The target is a bacterial type 11 methyltransferase, or possibly a single domain of it, and the binder is a nanobody (VHH) of 115 residues.

Target sequence: MGFYDDQVLPRFTNVALGKPMEPTRARVAEGLSGEVLEIGFGSGRNLPHLSPAVTRLLAVEPAAVGRRLAASRIAATPILVEFVGQDGQQLALPDASVDHVLVTWTLCTIPEVERALDETRRVLRPGGTLRFVEHGRSTNARVAQWQDRLTPIWGKLFGGCHLNRPVDKLIENAGLTLDTVRTYRMGRPEMFAFAYEGSASKQD

Starting nanobody sequence: QVQLVESGGGLVQAGGSLRLSCAASGFDDDDPNMYWYRQAPGKEREWVAAIIWGLRSREYADSVKGRFTISRDNAKNTVYLQMNSLKPEDTAVYYCYVWDFFEYWGQGTQVTVSA

In silico complex, binder last:
């Protein structure tokens, strides 16, 4: 781990994932309630979009700078925010302990993404949901080929982010049921901005 | 080369309506995502409404849902924000914003809602 990953990258991502993503954050946070785990809390940009029906936000965030950048948003919310770790691949939470898991642009950076999704399923209560919006593999075959070629370079610059993950398949393979999934281009060019957005649930 | 020019701001009493326009020029993209932001004195710019072309959706911040409507007239390259049931807390400079890996901001138009 280095200065870049601890100091520079969180500040850069706070700026880069800011204003254009506010509508998306509002959409994926809609209807959440109770106890919510957020993997990849970042600078807390999802907090303003959470309803007062969310009583507690459990946050996983590896970068201390992200937590510091979030301070004003944490102070402004009535929601109890608790940092519960730094690693989404191994959650220090009991089985069936949260109502929802929220991830936004985080799964692409997790090295062992299947482990993180297994942990997500484990901590969700029966009937609980995963809400997500993530960069992922385009449905256009040519764009997907370019994503494969560029992912090694992109990963070096953006914290291990993969451009080419088939997010819907990864979620299904973890044993969660996709309730909704939409794929779309968030911006241009598509190879850097193809999104998977939706909700998946843990069966009763 | 790309320019966004807002108009339609003004002074209005609470409960009133205004329609803001954003005239776009210099765009090559037929389908950019288009946004309205606002900035009240002493506050940061905050998102108000957006058209997200890839989802064919119109999105609103909770504070304006049901009162504001965003629309686009492609023939005139113009985005509108219809603001109904205005409240004093809607007082702000309203900005048109376009993002498609490049950020383009208009100069803003003042909306003042008196009690």

Residues are numbered sequentially along each chain, not by an antibody convention. The site on the target has a helical side, with K19, P20, E22, P23, A26 and R27, and an arginine-rich side of strand and loop, running from R182 to P189. All structures and effects on binding described here are computed, and none has been tested by experiment.

In the starting complex, nanobody residues Y35, Y37, W47, Y97, W99 and W105 lie against the helical side. On the other side, nanobody D29 and D100 form salt bridges with target R188, and nanobody N33 hydrogen-bonds to the backbone of target M186. Each variant is made from, and compared with, the best design so far, called the parent.

## W99L

The CDR3 mutation W99L is predicted to be strongly deleterious. In the parent, the tryptophan rests on target P20 and M21, whereas the leucine variant has no reliable binding mode. Aromatic rings stack well against proline, so the loss of a flat face is a plausible cause.

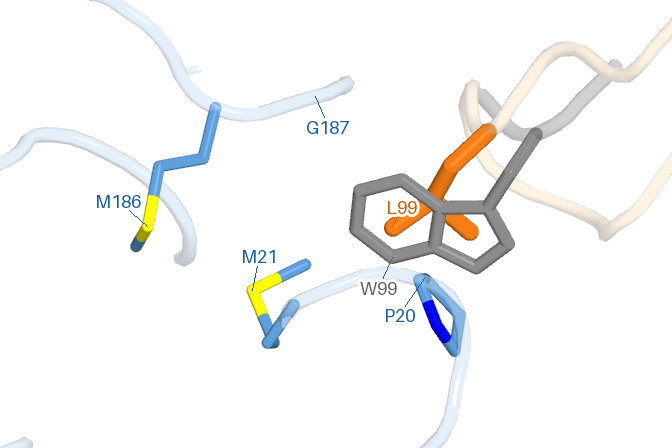
W99L, with the old side chain in gray, the new one in orange, and target P20, M21, M186 and G187 in blue. In every panel, a dashed line is a polar contact in that particular model; a bond that most other predictions lack is treated as absent in the text.

## R58S and F102I

Combining R58S in CDR2 with F102I in CDR3 gives a better predicted binder. Neither position makes a persistent contact with the target before or after mutation, and nanobody W99 loses its contact with target M21. The contacts therefore do not explain the gain, nor can it be assigned to either mutation. Both are carried forward in the new parent.

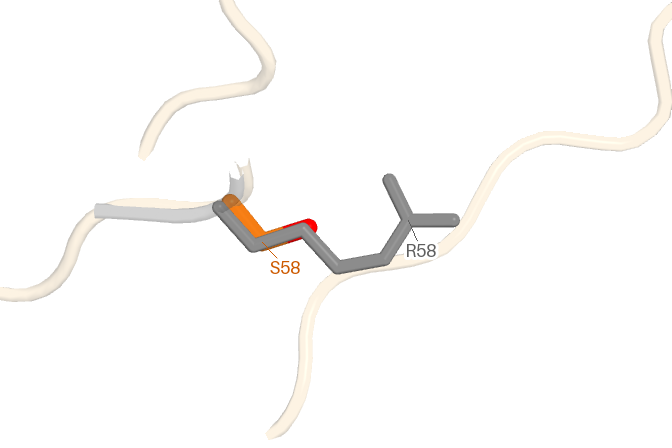
R58S, with no target residue near enough to be drawn.

## I52V and Y97E

With I52V in CDR2 and Y97E in CDR3, the modelled interaction gets much weaker. The parent's I52 lies against target P23 and its Y97 against target K19, but the variant cannot be placed with any certainty. Valine shortens a hydrophobic contact, while glutamate, though complementary in charge to lysine, offers no ring for its aliphatic stem. Either change could be responsible.

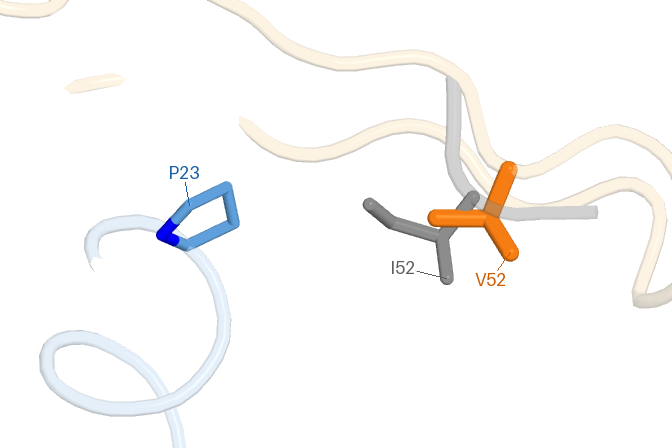
I52V beside target P23, with the variant superimposed on the parent's pose.

## W99G and F101R

The CDR3 double mutant W99G and F101R ranks far worse than the parent. It removes the rings that cover target P20 (from W99) and target R188 and P189 (from F101), and no well-defined complex remains. Glycine offers no side chain for packing, and arginine may be repelled by target R188, although the two effects cannot be separated.

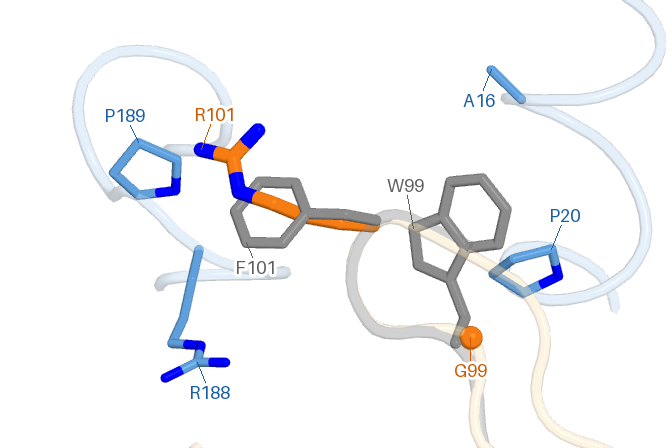
W99G and F101R superimposed on the parent's pose, with target A16, P20, R188 and P189.

## I52F

On its own, I52F is computed to be highly unfavorable. Isoleucine fits against target P23, but with phenylalanine the nanobody's placement becomes uncertain. The larger, rigid ring probably does not fit the available space, which suggests that shape matters here as well as hydrophobicity.

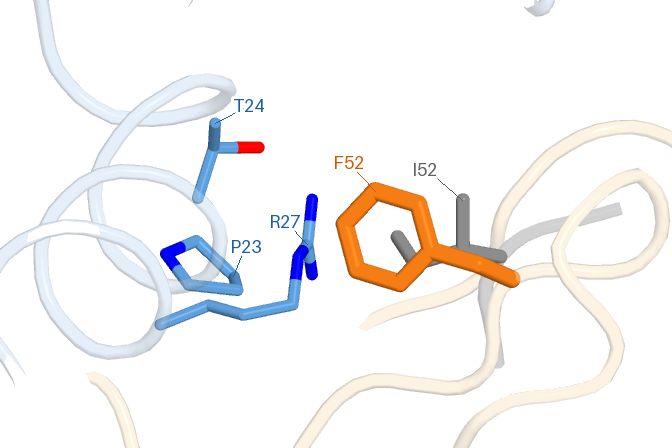
I52F with target P23, T24 and R27.

## G54L and F101L

Pairing G54L in CDR2 with F101L in CDR3 yields a much poorer predicted binder. In the parent, G54 only grazes target Y184 and R185, while F101 sits against target R188 and P189. The variant lacks a dependable pose, which could reflect added bulk at position 54, the missing ring at 101, or both.

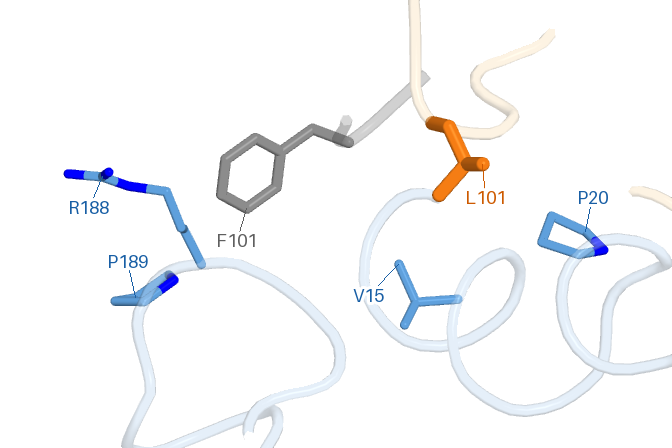
F101L with target V15, P20, R188 and P189.

## D29R

Reversing a CDR1 charge with D29R makes the modelled interaction much weaker. The parent's aspartate lies against target R188, and no clear binding mode is found once it is replaced. An arginine here would bring positive charge close to target R185 and R188, so repulsion is a likely explanation.

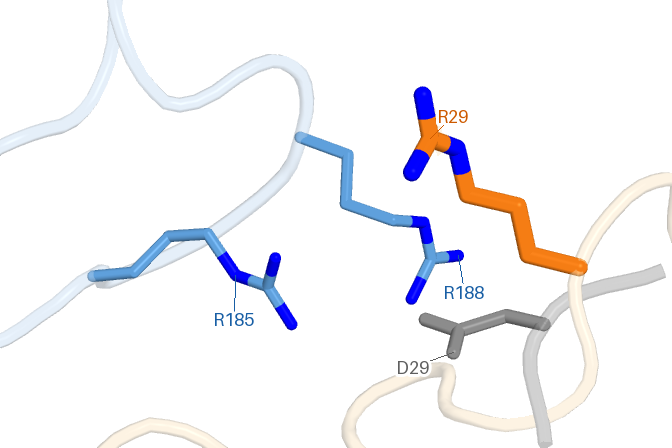
D29R with target R185 and R188.

## Y97D and D100N

Together, the CDR3 mutations Y97D and D100N are predicted to be severely deleterious. The first removes the ring lying on target K19, and the second neutralizes a carboxylate paired with target R188. The resulting complex is poorly defined. Both variants with an acid at position 97 fare badly, but each has a second mutation, so the tyrosine's own contribution remains unresolved.

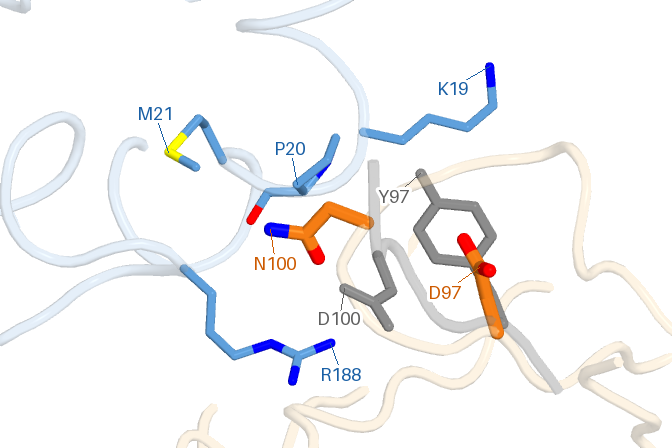
Y97D and D100N superimposed on the parent's pose, with target K19, P20, M21 and R188.

## G54S

G54S is predicted to be neutral. Where glycine scarcely reaches target Y184 and R185, serine forms a hydrogen bond to the backbone of R185. Elsewhere, nanobody A50 loses contact with target P23, and nanobody F101 with target P189. These losses may offset the new bond, and the parent keeps its glycine.

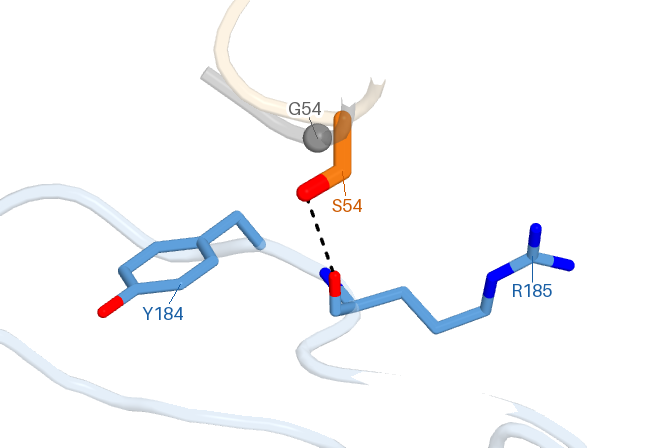
G54S with target Y184 and R185.

## D100G

The single mutation D100G is computed to be very unfavorable. It deletes the side chain that forms a salt bridge with target R188, and the variant has no trustworthy pose. Glycine may also loosen CDR3, but the poor result of the earlier variant containing D100N is consistent with a need for the negative charge itself.

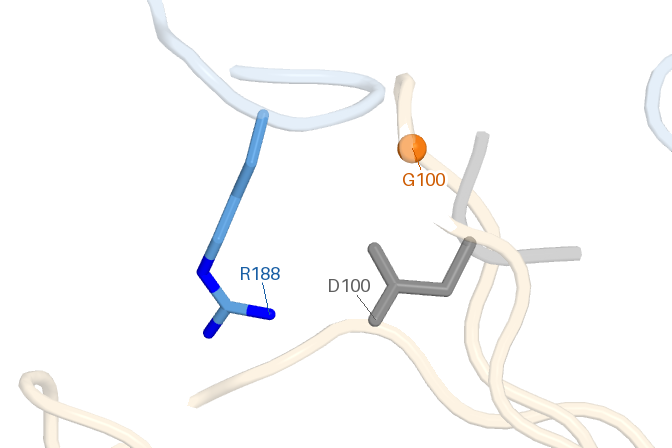
D100G with target R188.

## D28E

With D28E in CDR1, the variant ranks about level with the parent. The aspartate is only marginally in contact with target R188, and the longer glutamate finds no lasting partner. Nanobody F101 also loses its contact with R188. Position 28 appears peripheral enough to accept either acid, and the mutation is not retained.

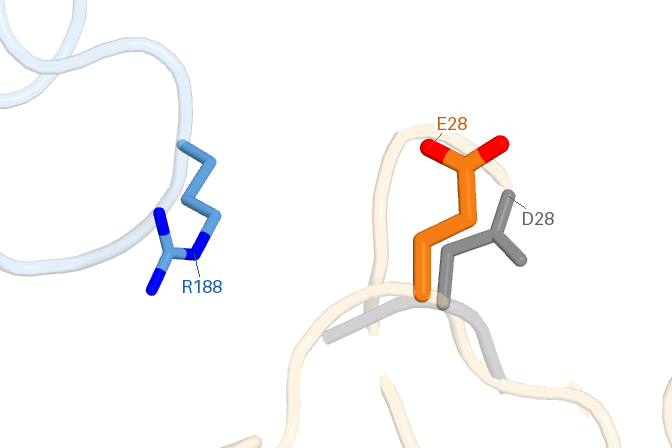
D28E with target R188.

## W99F

W99F in CDR3 is predicted to be beneficial. The parent's tryptophan rests on target P20, while phenylalanine keeps that contact and also reaches target V15 and A16. Nanobody E103 gains a contact with V15 as well. Given the results with leucine and glycine, the position seems to need an aromatic ring, with the smaller one fitting better. This variant becomes the parent.

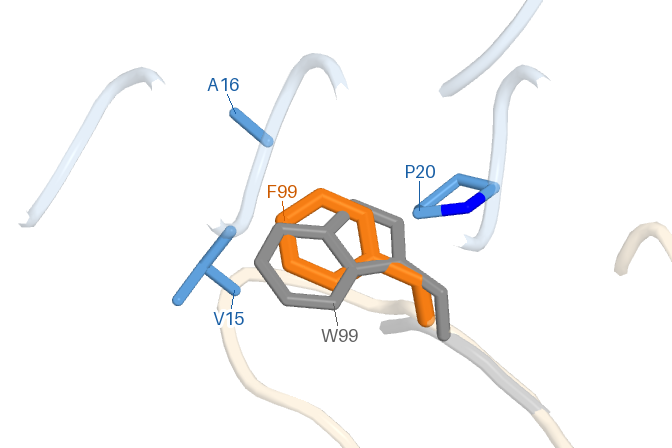
W99F with target V15, A16 and P20.

## G54L

Introduced alone, G54L ranks far worse. The glycine's light contact with target Y184 and R185 gives way to a complex with no settled orientation. Leucine is thus damaging in the model even with F101 intact, so the earlier double mutant says little about F101L. Since serine is tolerated, the trouble probably lies in leucine's branched, nonpolar bulk rather than in a strict need for glycine.

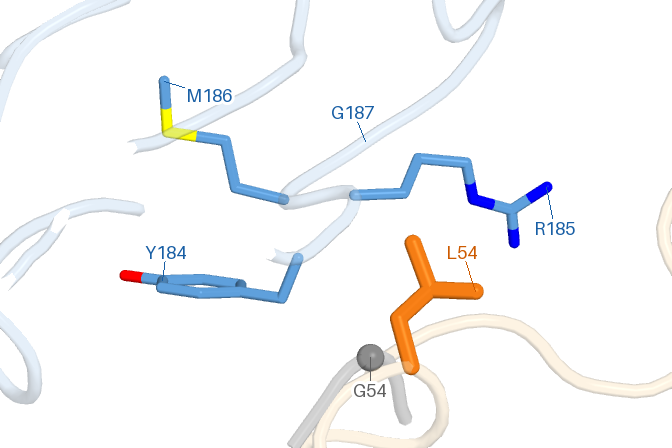
G54L superimposed on the parent's pose, with target Y184, R185, M186 and G187.

## G54E

G54E leaves the modelled interaction essentially unchanged. Unlike glycine, glutamate lies along target R185 and forms a salt bridge with it, but nanobody N33 loses its hydrogen bond to the backbone of target M186. Size alone therefore cannot explain the leucine result. The position seems to accept polar side chains that can engage R185, though without net gain, and glycine stays.

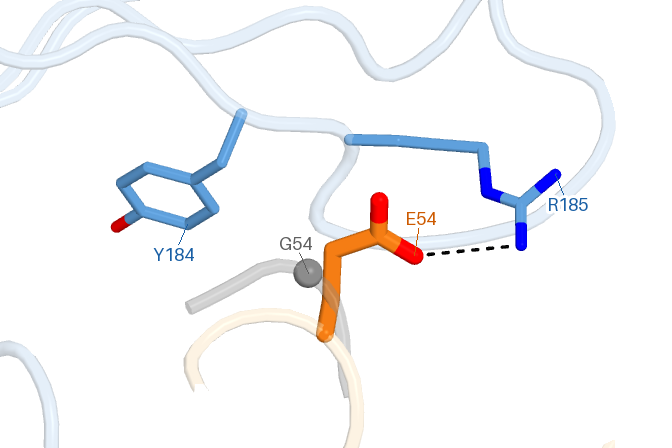
G54E with target Y184 and R185.

## P32L

The CDR1 mutation P32L produces a much better predicted binder. Proline makes no consistent contact with the target, whereas leucine packs against target R188. The neighboring nanobody residue D31 also engages target R185, through packing, a backbone hydrogen bond and a salt bridge. Replacing proline may free the loop to present D31 while supplying a nonpolar surface for the stem of R188. The mutation is carried into the new parent.

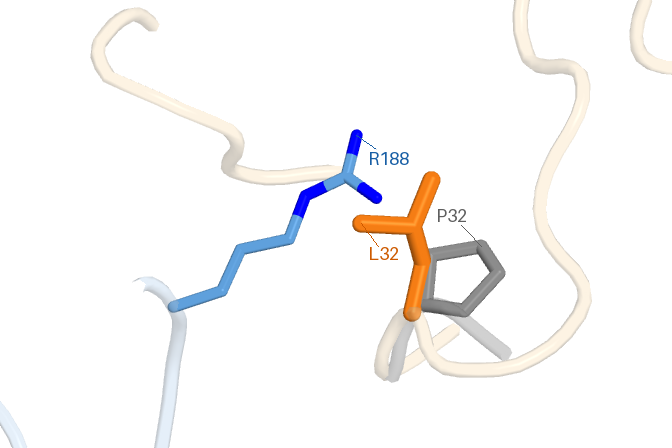
P32L with target R188.

## L55M

Although chemically conservative, L55M in CDR2 is computed to be strongly unfavorable. Methionine keeps leucine's contacts with target R182 and Y184 and adds one with target R27. Nanobody D29 gains a salt bridge with target R185, and nanobody E59 and F101 gain packing on target P23 and R188, respectively. However, nanobody D31 loses its whole grip on R185. The longer side chain may shift the nanobody, and the new contacts apparently do not compensate.

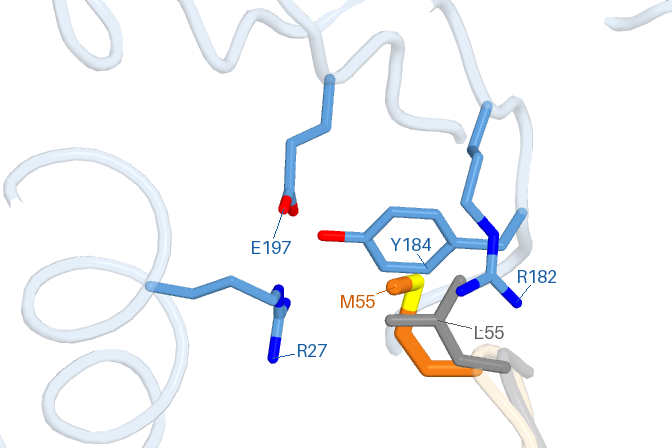
L55M with target R27, R182, Y184 and E197.

## L32W

L32W in CDR1 gives a far poorer predicted binder. Leucine packs against target R188, but tryptophan keeps no stable contact with the target. Nanobody D31 loses its salt bridge with R188, and nanobody W53 its packing on target R185, although nanobody E59 gains a contact with target P23. The indole is probably too large for leucine's place and disturbs the surrounding loops.

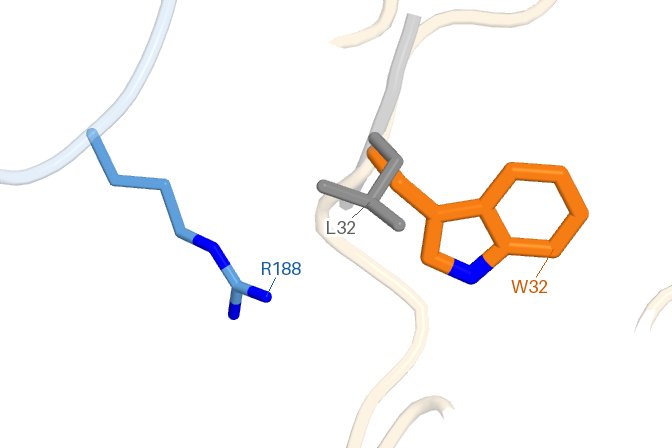
L32W with target R188.

## The resulting design and its interface

The best design overall is the P32L variant, which also carries R58S, W99F and F102I. It ranks far better than the starting nanobody, and its interface is predicted with confidence.

Final nanobody sequence: QVQLVESGGGLVQAGGSLRLSCAASGFDDDDLNMYWYRQAPGKEREWVAAIIWGLRSSEYADSVKGRFTISRDNAKNTVYLQMNSLKPEDTAVYYCYVFDFIEYWGQGTQVTVSA

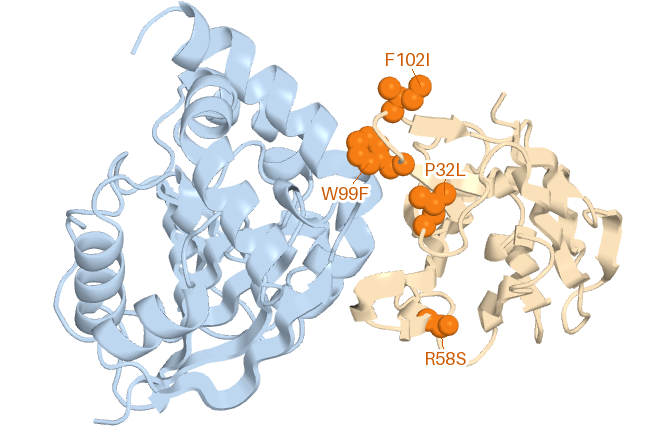
The final complex, with the target in pale blue, the nanobody in pale orange, and the side chains that differ from the start as orange spheres.

On the target's helical side, the predictions favor aromatic and compact hydrophobic side chains. Nanobody F99 covers target P20, where phenylalanine is preferred to tryptophan and leucine is poor, and nanobody I52 fits against target P23. Nanobody Y97 lies on target K19 and P20, though its role is not isolated. Nanobody Y35 and Y37 hydrogen-bond to the target backbone, W47, A50 and W105 add packing, and E59 pairs with target R27, but none of these is tested by mutation.

On the arginine-rich side, the predictions favor acids supported by well-fitted nonpolar residues. Nanobody D29, D31 and D100 pair with target R188, and D31 also holds target R185. Around them, nanobody L32 packs on target R188, W53 on R185, L55 on R182 and Y184, and F101 on P189, while nanobody N33 bonds to the backbone of target M186. Nanobody position 54 accepts glycine, serine or glutamate.

The models argue against a positive charge at nanobody position 29, removal of the acid at 100 or the ring at 99, and against tryptophan at 32, phenylalanine at 52, leucine at 54 or methionine at 55. An added contact is not enough in itself: the predictions favor designs that preserve both the packing around the target's prolines and the charge pairing with its arginines.